# A minibinder for chorismate mutase from Actinomycetes

Target sequence: MTELNELRARLDEVDERMLAAITARFDVIREIAKHKAVAGIAMMQPTRVSYVRQRYADHAKSLGVAPERLAAIAGELIAAACQLEDELMDDERLRATEHTE

Starting binder sequence: DEVHVKLEGKEALELLKEALLSQGFKPRRADEDGENFKLRNEKGFIVYVAVEDNTVAVMIIDPNGRVYIFELENPTQEEIDDLMDVLRRIAQ

Structure prediction before any mutation:
Amino acid sequence: MTELNELRARLDEVDERMLAAITARFDVIREIAKHKAVAGIAMMQPTRVSYVRQRYADHAKSLGVAPERLAAIAGELIAAACQLEDELMDDERLRATEHTE
Amino acid sequence: DEVHVKLEGKEALELLKEALLSQGFKPRRADEDGENFKLRNEKGFIVYVAVEDNTVAVMIIDPNGRVYIFELENPTQEEIDDLMDVLRRIAQ
């Protein structure tokens, strides 16, 4: 096994942990969407969007990576979360309407 | 000169909504209202607009999944017009 193959195996193992964290993140997003629907809270909060993007951008310095790259990763996670929340909150609205009939 | 007047978030949101409608974006429902709304056009672009106090966020998702996020605090009409010009170029 070459040294490159060994490094790639380590990278793959790290990626599995990252995928698990992404899964956990979306599990929390589903809980948040349900709460927003019940409490009448809007799907997207601009200050939360800014906070998450800045947090990721700030972390980039310690990695030696351009801050805009980390901010873009946050943007993709936020967009996916927004679309999922939007779908889930629409479903909750439809379910509530059916129950009142 | 009103072009330099700072707008409250609700005012900016309404101007953005009108501009998006004029560019062919349509809401999911005709009576959609509030501090958050979703629009889409026939090319498959999706735009989410949200306001919180005097901060407006605009998130654009193109048909290939690329994401653009703009955040404006107490914008002027000129800043809104500039954003709409950027959107027009993205959505061409």

Every structure and binding outcome here is a computational prediction, not an assay result.

## Along the target's Ala42 to Thr47

Binder Asn36 rests on target Ala42 and hydrogen-bonds to the backbone of target Met44. How does Asn36 to Val change affinity?

Prediction: It probably lowers it. Valine touches target Met43 instead, and binder Glu52 loses hold of target Thr47. A side chain unable to hydrogen-bond may leave this stretch poorly anchored.

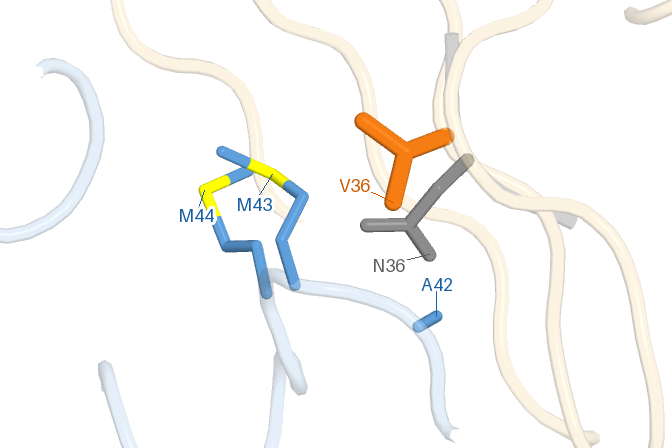
Asn36 to Val near target Ala42, Met43 and Met44, with the old side chain gray, the new one orange and target residues blue. Each close-up shows one of several predicted models, with close polar atoms joined by dashes; the text follows the consensus of the predictions, so the two can differ.

Binder Ile46 grazes target Gln83, while Glu52 lies against target Gln45, Pro46 and Thr47, hydrogen-bonding to the threonine's backbone and side chain. How would Ile46 to Leu with Glu52 to Lys fare?

Prediction: Likely far worse than the running best. No reliable binding pose emerges. Lysine cannot accept hydrogen bonds as glutamate does, a plausible cause, though neither change is isolated.

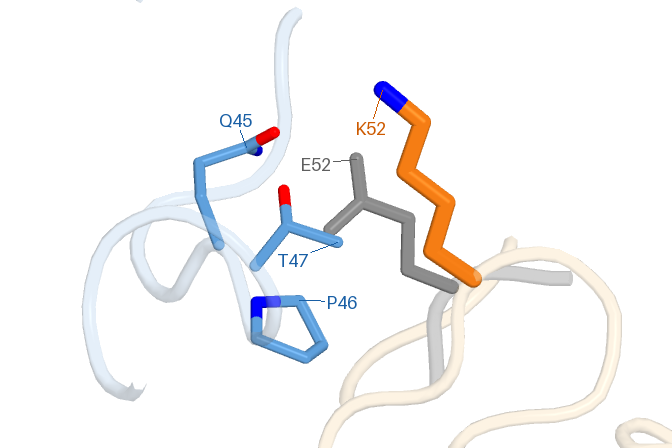
Glu52 to Lys near target Gln45, Pro46 and Thr47.

Binder Val67 sits on target Glu76 and Ala79. Val67 to Gly, with Glu52 to Ala at the Thr47 contact: keep or toss?

Prediction: Toss; modelled binding worsens. Ala52 retains only target Pro46, and Gly67 hardly reaches its neighbors. Lost hydrogen bonds and thinner packing may both contribute.

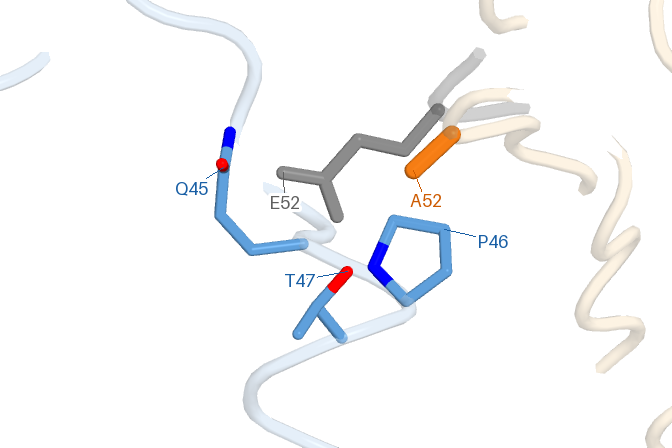
Glu52 to Ala near target Gln45, Pro46 and Thr47.

## The target's helices and the interface edges

Binder Arg28 forms salt bridges with target Asp86 and Asp90. Is Arg28 to Glu, with Val67 to Ile over target Glu76 and Ala79, better, worse or a tie?

Prediction: Worse. Ile67 keeps valine's partners, but Glu28 makes no lasting contact. Its negative charge probably suits the target's aspartates poorly.

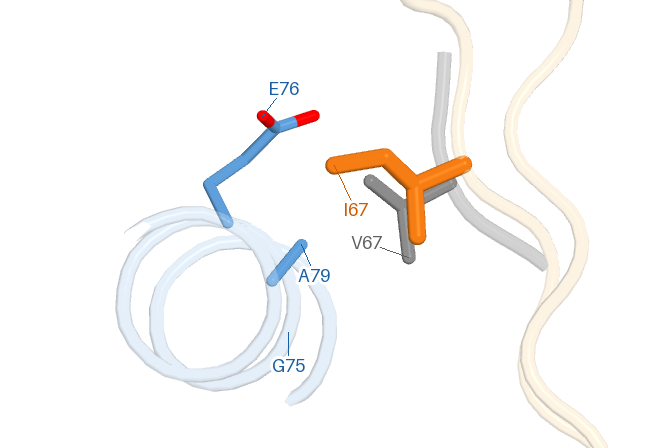
Val67 to Ile near target Gly75, Glu76 and Ala79.

Binder Lys38 also pairs with target Asp86. What is the verdict on Lys38 to Gly with Val67 to Gln?

Prediction: Detrimental. Gln67 adds target Gly75 to valine's contacts, but the salt bridge from position 38 disappears. Glycine also tends to destabilize strands, which may add to the cost.

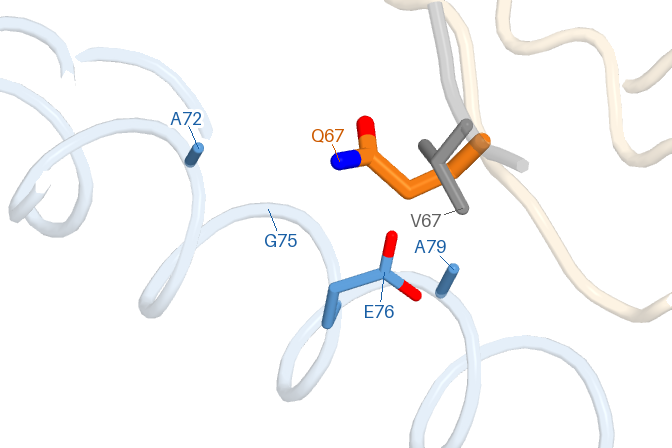
Val67 to Gln near target Ala72, Gly75, Glu76 and Ala79.

Binder Glu71 hydrogen-bonds to target Ser50 and pairs with target Arg53. What happens to binding with Glu71 to Tyr and Glu52 to Ser?

Prediction: It decreases sharply, and the model cannot place the binder confidently. Tyrosine lacks the charge for Arg53 and serine may fall short of target Thr47, so two polar anchors are probably weakened together.

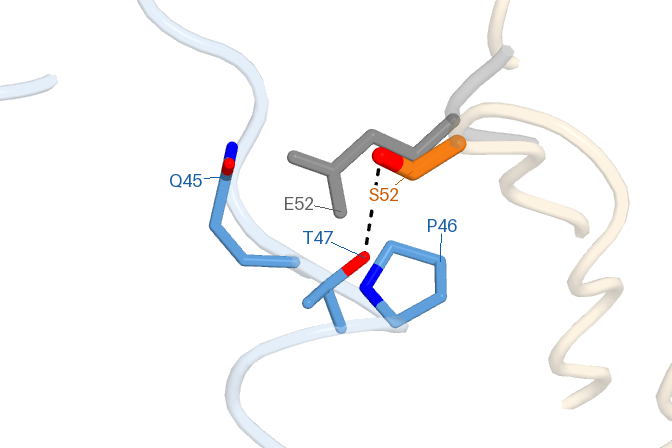
Glu52 to Ser near target Gln45, Pro46 and Thr47.

Binder Ile61 touches target Gln83. How does Ile61 to Trp, with Asn36 to Met beside target Ala42 and Met44, change affinity?

Prediction: It probably lowers it. Tryptophan also reaches target Met43 and Cys82, but Met36 loses the backbone hydrogen bond, and binder Arg28 and Tyr48 let go of target Asp86. The added bulk apparently cannot repay these polar losses.

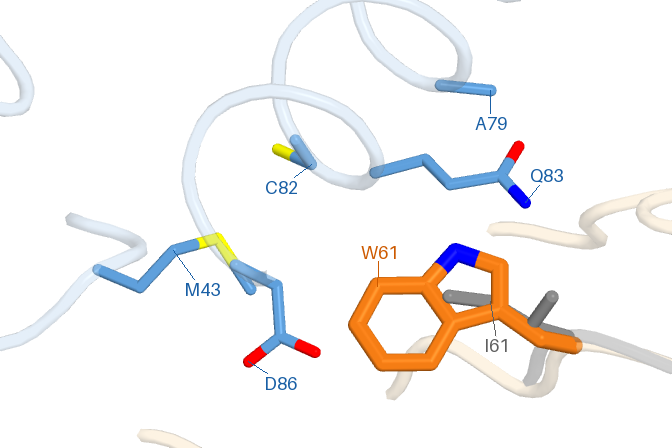
Ile61 to Trp near target Met43, Ala79, Cys82, Gln83 and Asp86, with the old binder laid onto the new pose.

Binder Ile69 nestles against target Arg53 and Gly75. How would Ile69 to Ser fare?

Prediction: Likely far worse than the running best, with no dependable pose. Glycine leaves a helix surface open for a hydrophobic side chain, and small, polar serine probably cannot cover it.

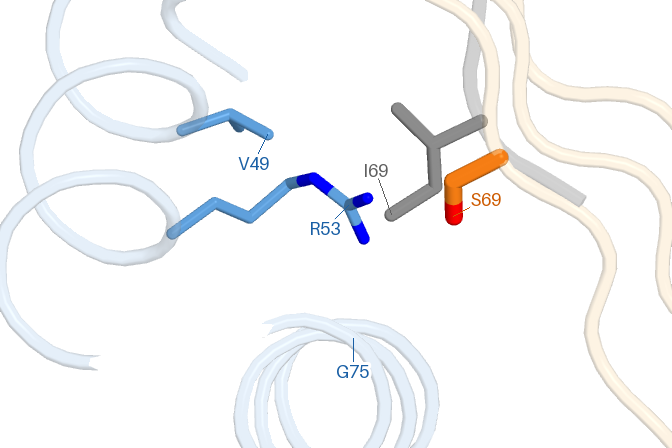
Ile69 to Ser near target Val49, Arg53 and Gly75.

## Around the target's Pro46 and Asp90

Binder Thr55 touches target Pro46. Thr55 to Leu: keep or toss?

Prediction: Keep; modelled binding improves, making this the running best. Leucine covers both Pro46 and target Thr47. The extra nonpolar contact seems to outweigh a lost hydrogen bond from binder Glu71 to the target's Ser50 backbone.

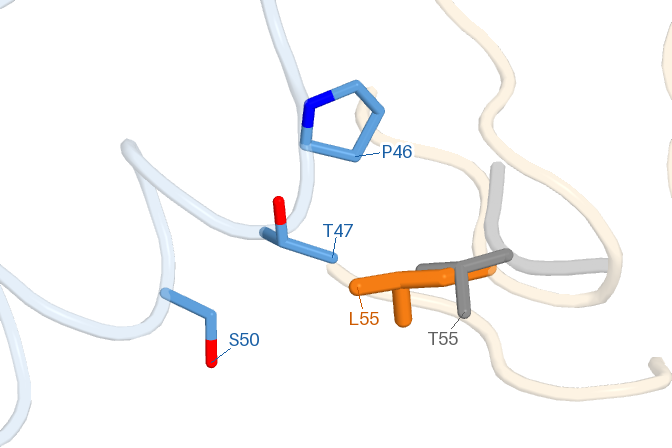
Thr55 to Leu near target Pro46, Thr47 and Ser50.

Binder Arg29 pairs with target Asp90 and initially lies near the like-charged target Arg93. Is Arg29 to Lys better, worse or a tie?

Prediction: Worse. Lysine keeps the charge but finds no stable partner here, so the missing salt bridge is a likely cause.

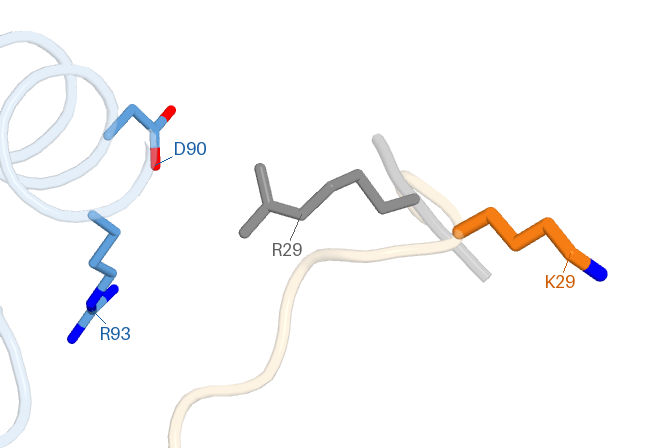
Arg29 to Lys near target Asp90 and Arg93.

Binder Glu52 still holds target Thr47, and Val67 covers target Glu76 and Ala79. What is the verdict on Glu52 to Tyr with Val67 to His?

Prediction: Strongly detrimental. His67 gains hydrogen bonds to target Gly75 and Glu76, but Tyr52 merely leans on target Pro46 and Thr47. Binder Asn36 and Arg28 also lose polar contacts. The original bonds may matter more than their replacements.

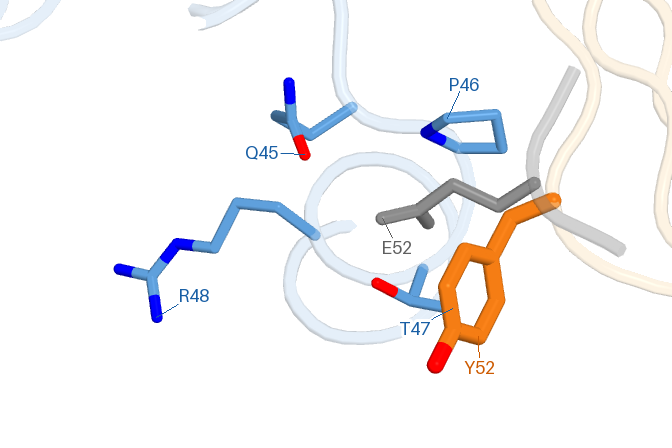
Glu52 to Tyr near target Gln45, Pro46, Thr47 and Arg48.

Binder Leu55 and Ala57 both touch target Pro46, with Leu55 also on target Thr47. What happens to binding with Leu55 to Phe and Ala57 to Leu?

Prediction: It stays about the same, and the running best stands. Phe55 adds target Ser50 and Leu57 adds target Val49, but binder Met59 leaves target Cys82 and Ile69 leaves target Gly75. Gains and losses may cancel.

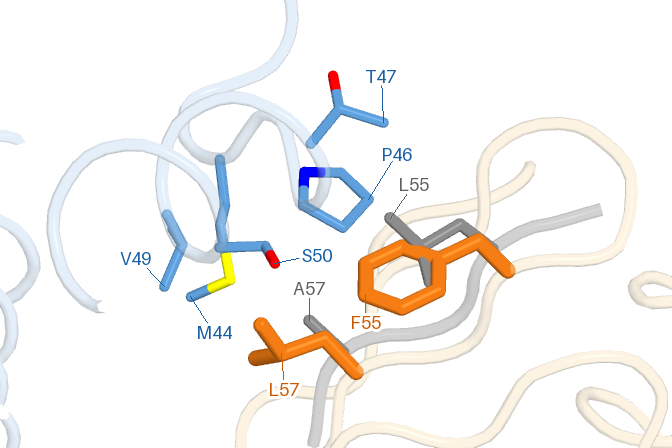
Leu55 to Phe and Ala57 to Leu near target Met44, Pro46, Thr47, Val49 and Ser50.

Binder Ala57 reaches only target Pro46. How does Ala57 to Val alone change affinity?

Prediction: It probably raises it, and this variant becomes the running best. Valine spans target Met44, Pro46 and Val49 without costing other contacts. Its compact, strand-friendly shape seems to fill this hydrophobic patch.

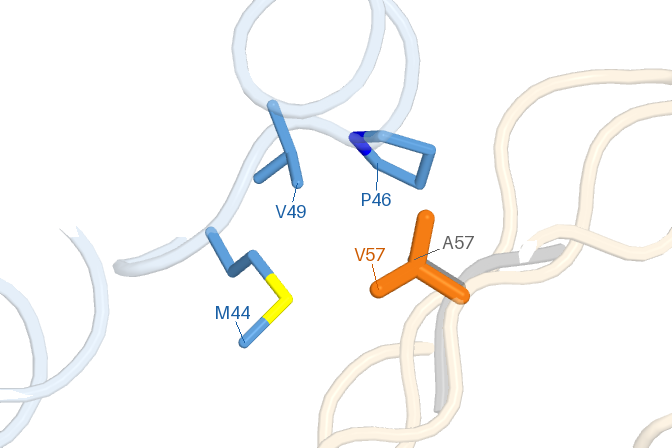
Ala57 to Val near target Met44, Pro46 and Val49.

Binder Arg29 pairs with target Asp90, while the binder's own Val49 has no regular target contact. How would Arg29 to Lys with Val49 to Ile fare?

Prediction: Likely better than the running best, so both changes carry forward. Lys29 now bridges target Asp86 and Asp90 and hydrogen-bonds to the Asp86 backbone, while binder Asp31 meets target Ala42. Ile49 stays off the interface. Since Lys29 fared worse earlier, Ile49 or the inherited Val57 may help indirectly, but the contacts do not show how.

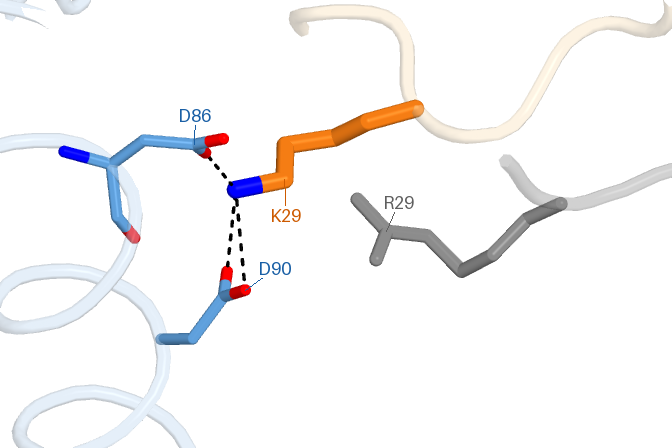
Arg29 to Lys near target Asp86 and Asp90, with the old binder laid onto the new pose.

## The binder's central strands

Binder Ala50 fits against target Met44 and Pro46. Ala50 to Leu: keep or toss?

Prediction: Toss; modelled binding worsens greatly. Leucine finds no new partners, and binder Asp31 and Asn36 slip off target Ala42, although Arg28 regains its salt bridges. The space is probably too tight for leucine.

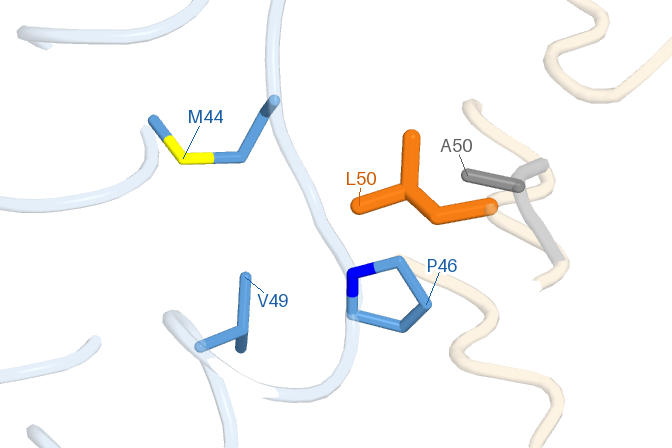
Ala50 to Leu near target Met44, Pro46 and Val49.

Binder Met59 contacts target Met44, Ile78, Ala79 and Cys82. Is Met59 to Asn, with Ala50 to Asp against target Met44 and Pro46, better, worse or a tie?

Prediction: Far worse, with no trustworthy pose. Both changes put polar groups against largely nonpolar surface, where shedding water is likely costly.

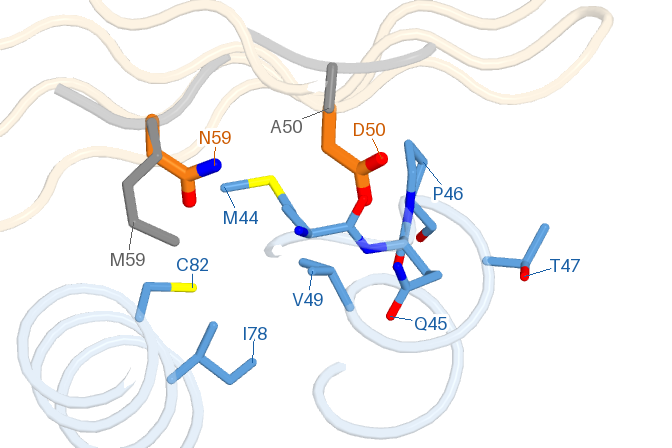
Ala50 to Asp and Met59 to Asn near target Met44, Gln45, Pro46, Thr47, Val49, Ile78 and Cys82, with the variant laid onto the earlier design's pose.

Binder Tyr48 lies on target Met43, Met44 and Asp86 and hydrogen-bonds to that aspartate, while Val51 brushes target Pro46. What is the verdict on Tyr48 to Arg with Val51 to Arg?

Prediction: Detrimental. Arg48 pairs with Asp86 and hydrogen-bonds to target Gln83, but both it and binder Val57 lose Met44. Arg51 remains peripheral. The new polar contacts may not make up for the lost hydrophobic packing.

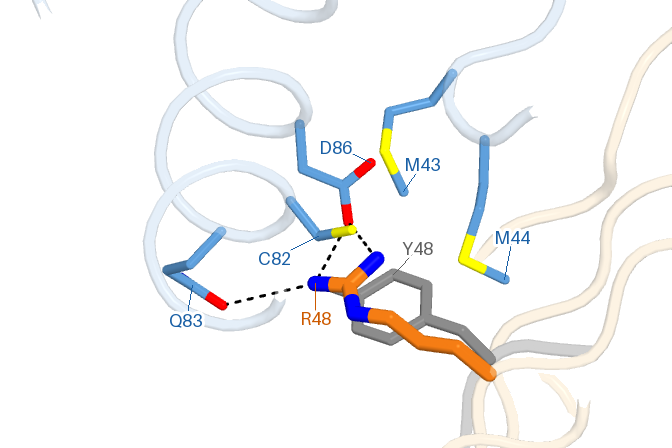
Tyr48 to Arg near target Met43, Met44, Cys82, Gln83 and Asp86.

## What the target wants from a binder

The best design carries Arg29 to Lys, Val49 to Ile, Thr55 to Leu and Ala57 to Val. It is predicted to bind far better than the start, with a confidently modelled interface.

Final binder sequence: DEVHVKLEGKEALELLKEALLSQGFKPRKADEDGENFKLRNEKGFIVYIAVEDNLVVVMIIDPNGRVYIFELENPTQEEIDDLMDVLRRIAQ

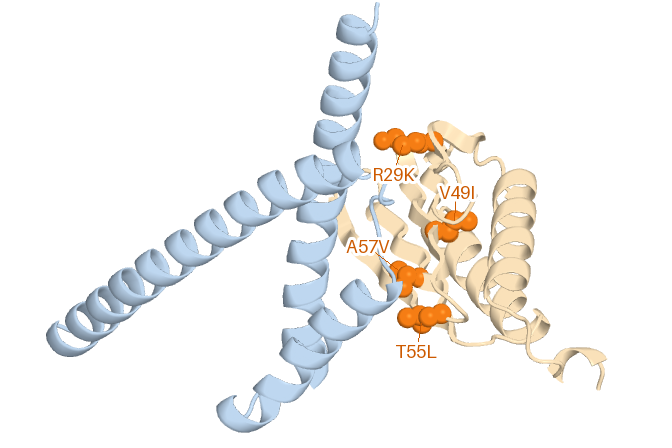
The final complex, with the target pale blue, the binder pale orange and side chains that differ from the start as orange spheres.

The predictions favor carefully sized nonpolar side chains around target Met44, Pro46 and Val49: small alanine at binder position 50, valine at 57 and leucine at 55. Binder Met59 and Ile69 extend this cover to the target helix bearing Gly75 to Cys82, flanked by Ile61 and Val67.

They also favor keeping the polar anchors, though most were changed only in pairs: binder Asn36 to the target's Met44 backbone, Glu52 to target Thr47, Glu71 to target Ser50 and Arg53, and Tyr48 to target Asp86. Target Asp86 and Asp90 suit positive partners such as binder Lys38 and Lys29, the latter only in the right context.

The predictions argue against bulk at binder position 50, small polar residues in the hydrophobic core, negative charge facing the target's aspartates, and trading established hydrogen bonds for larger side chains.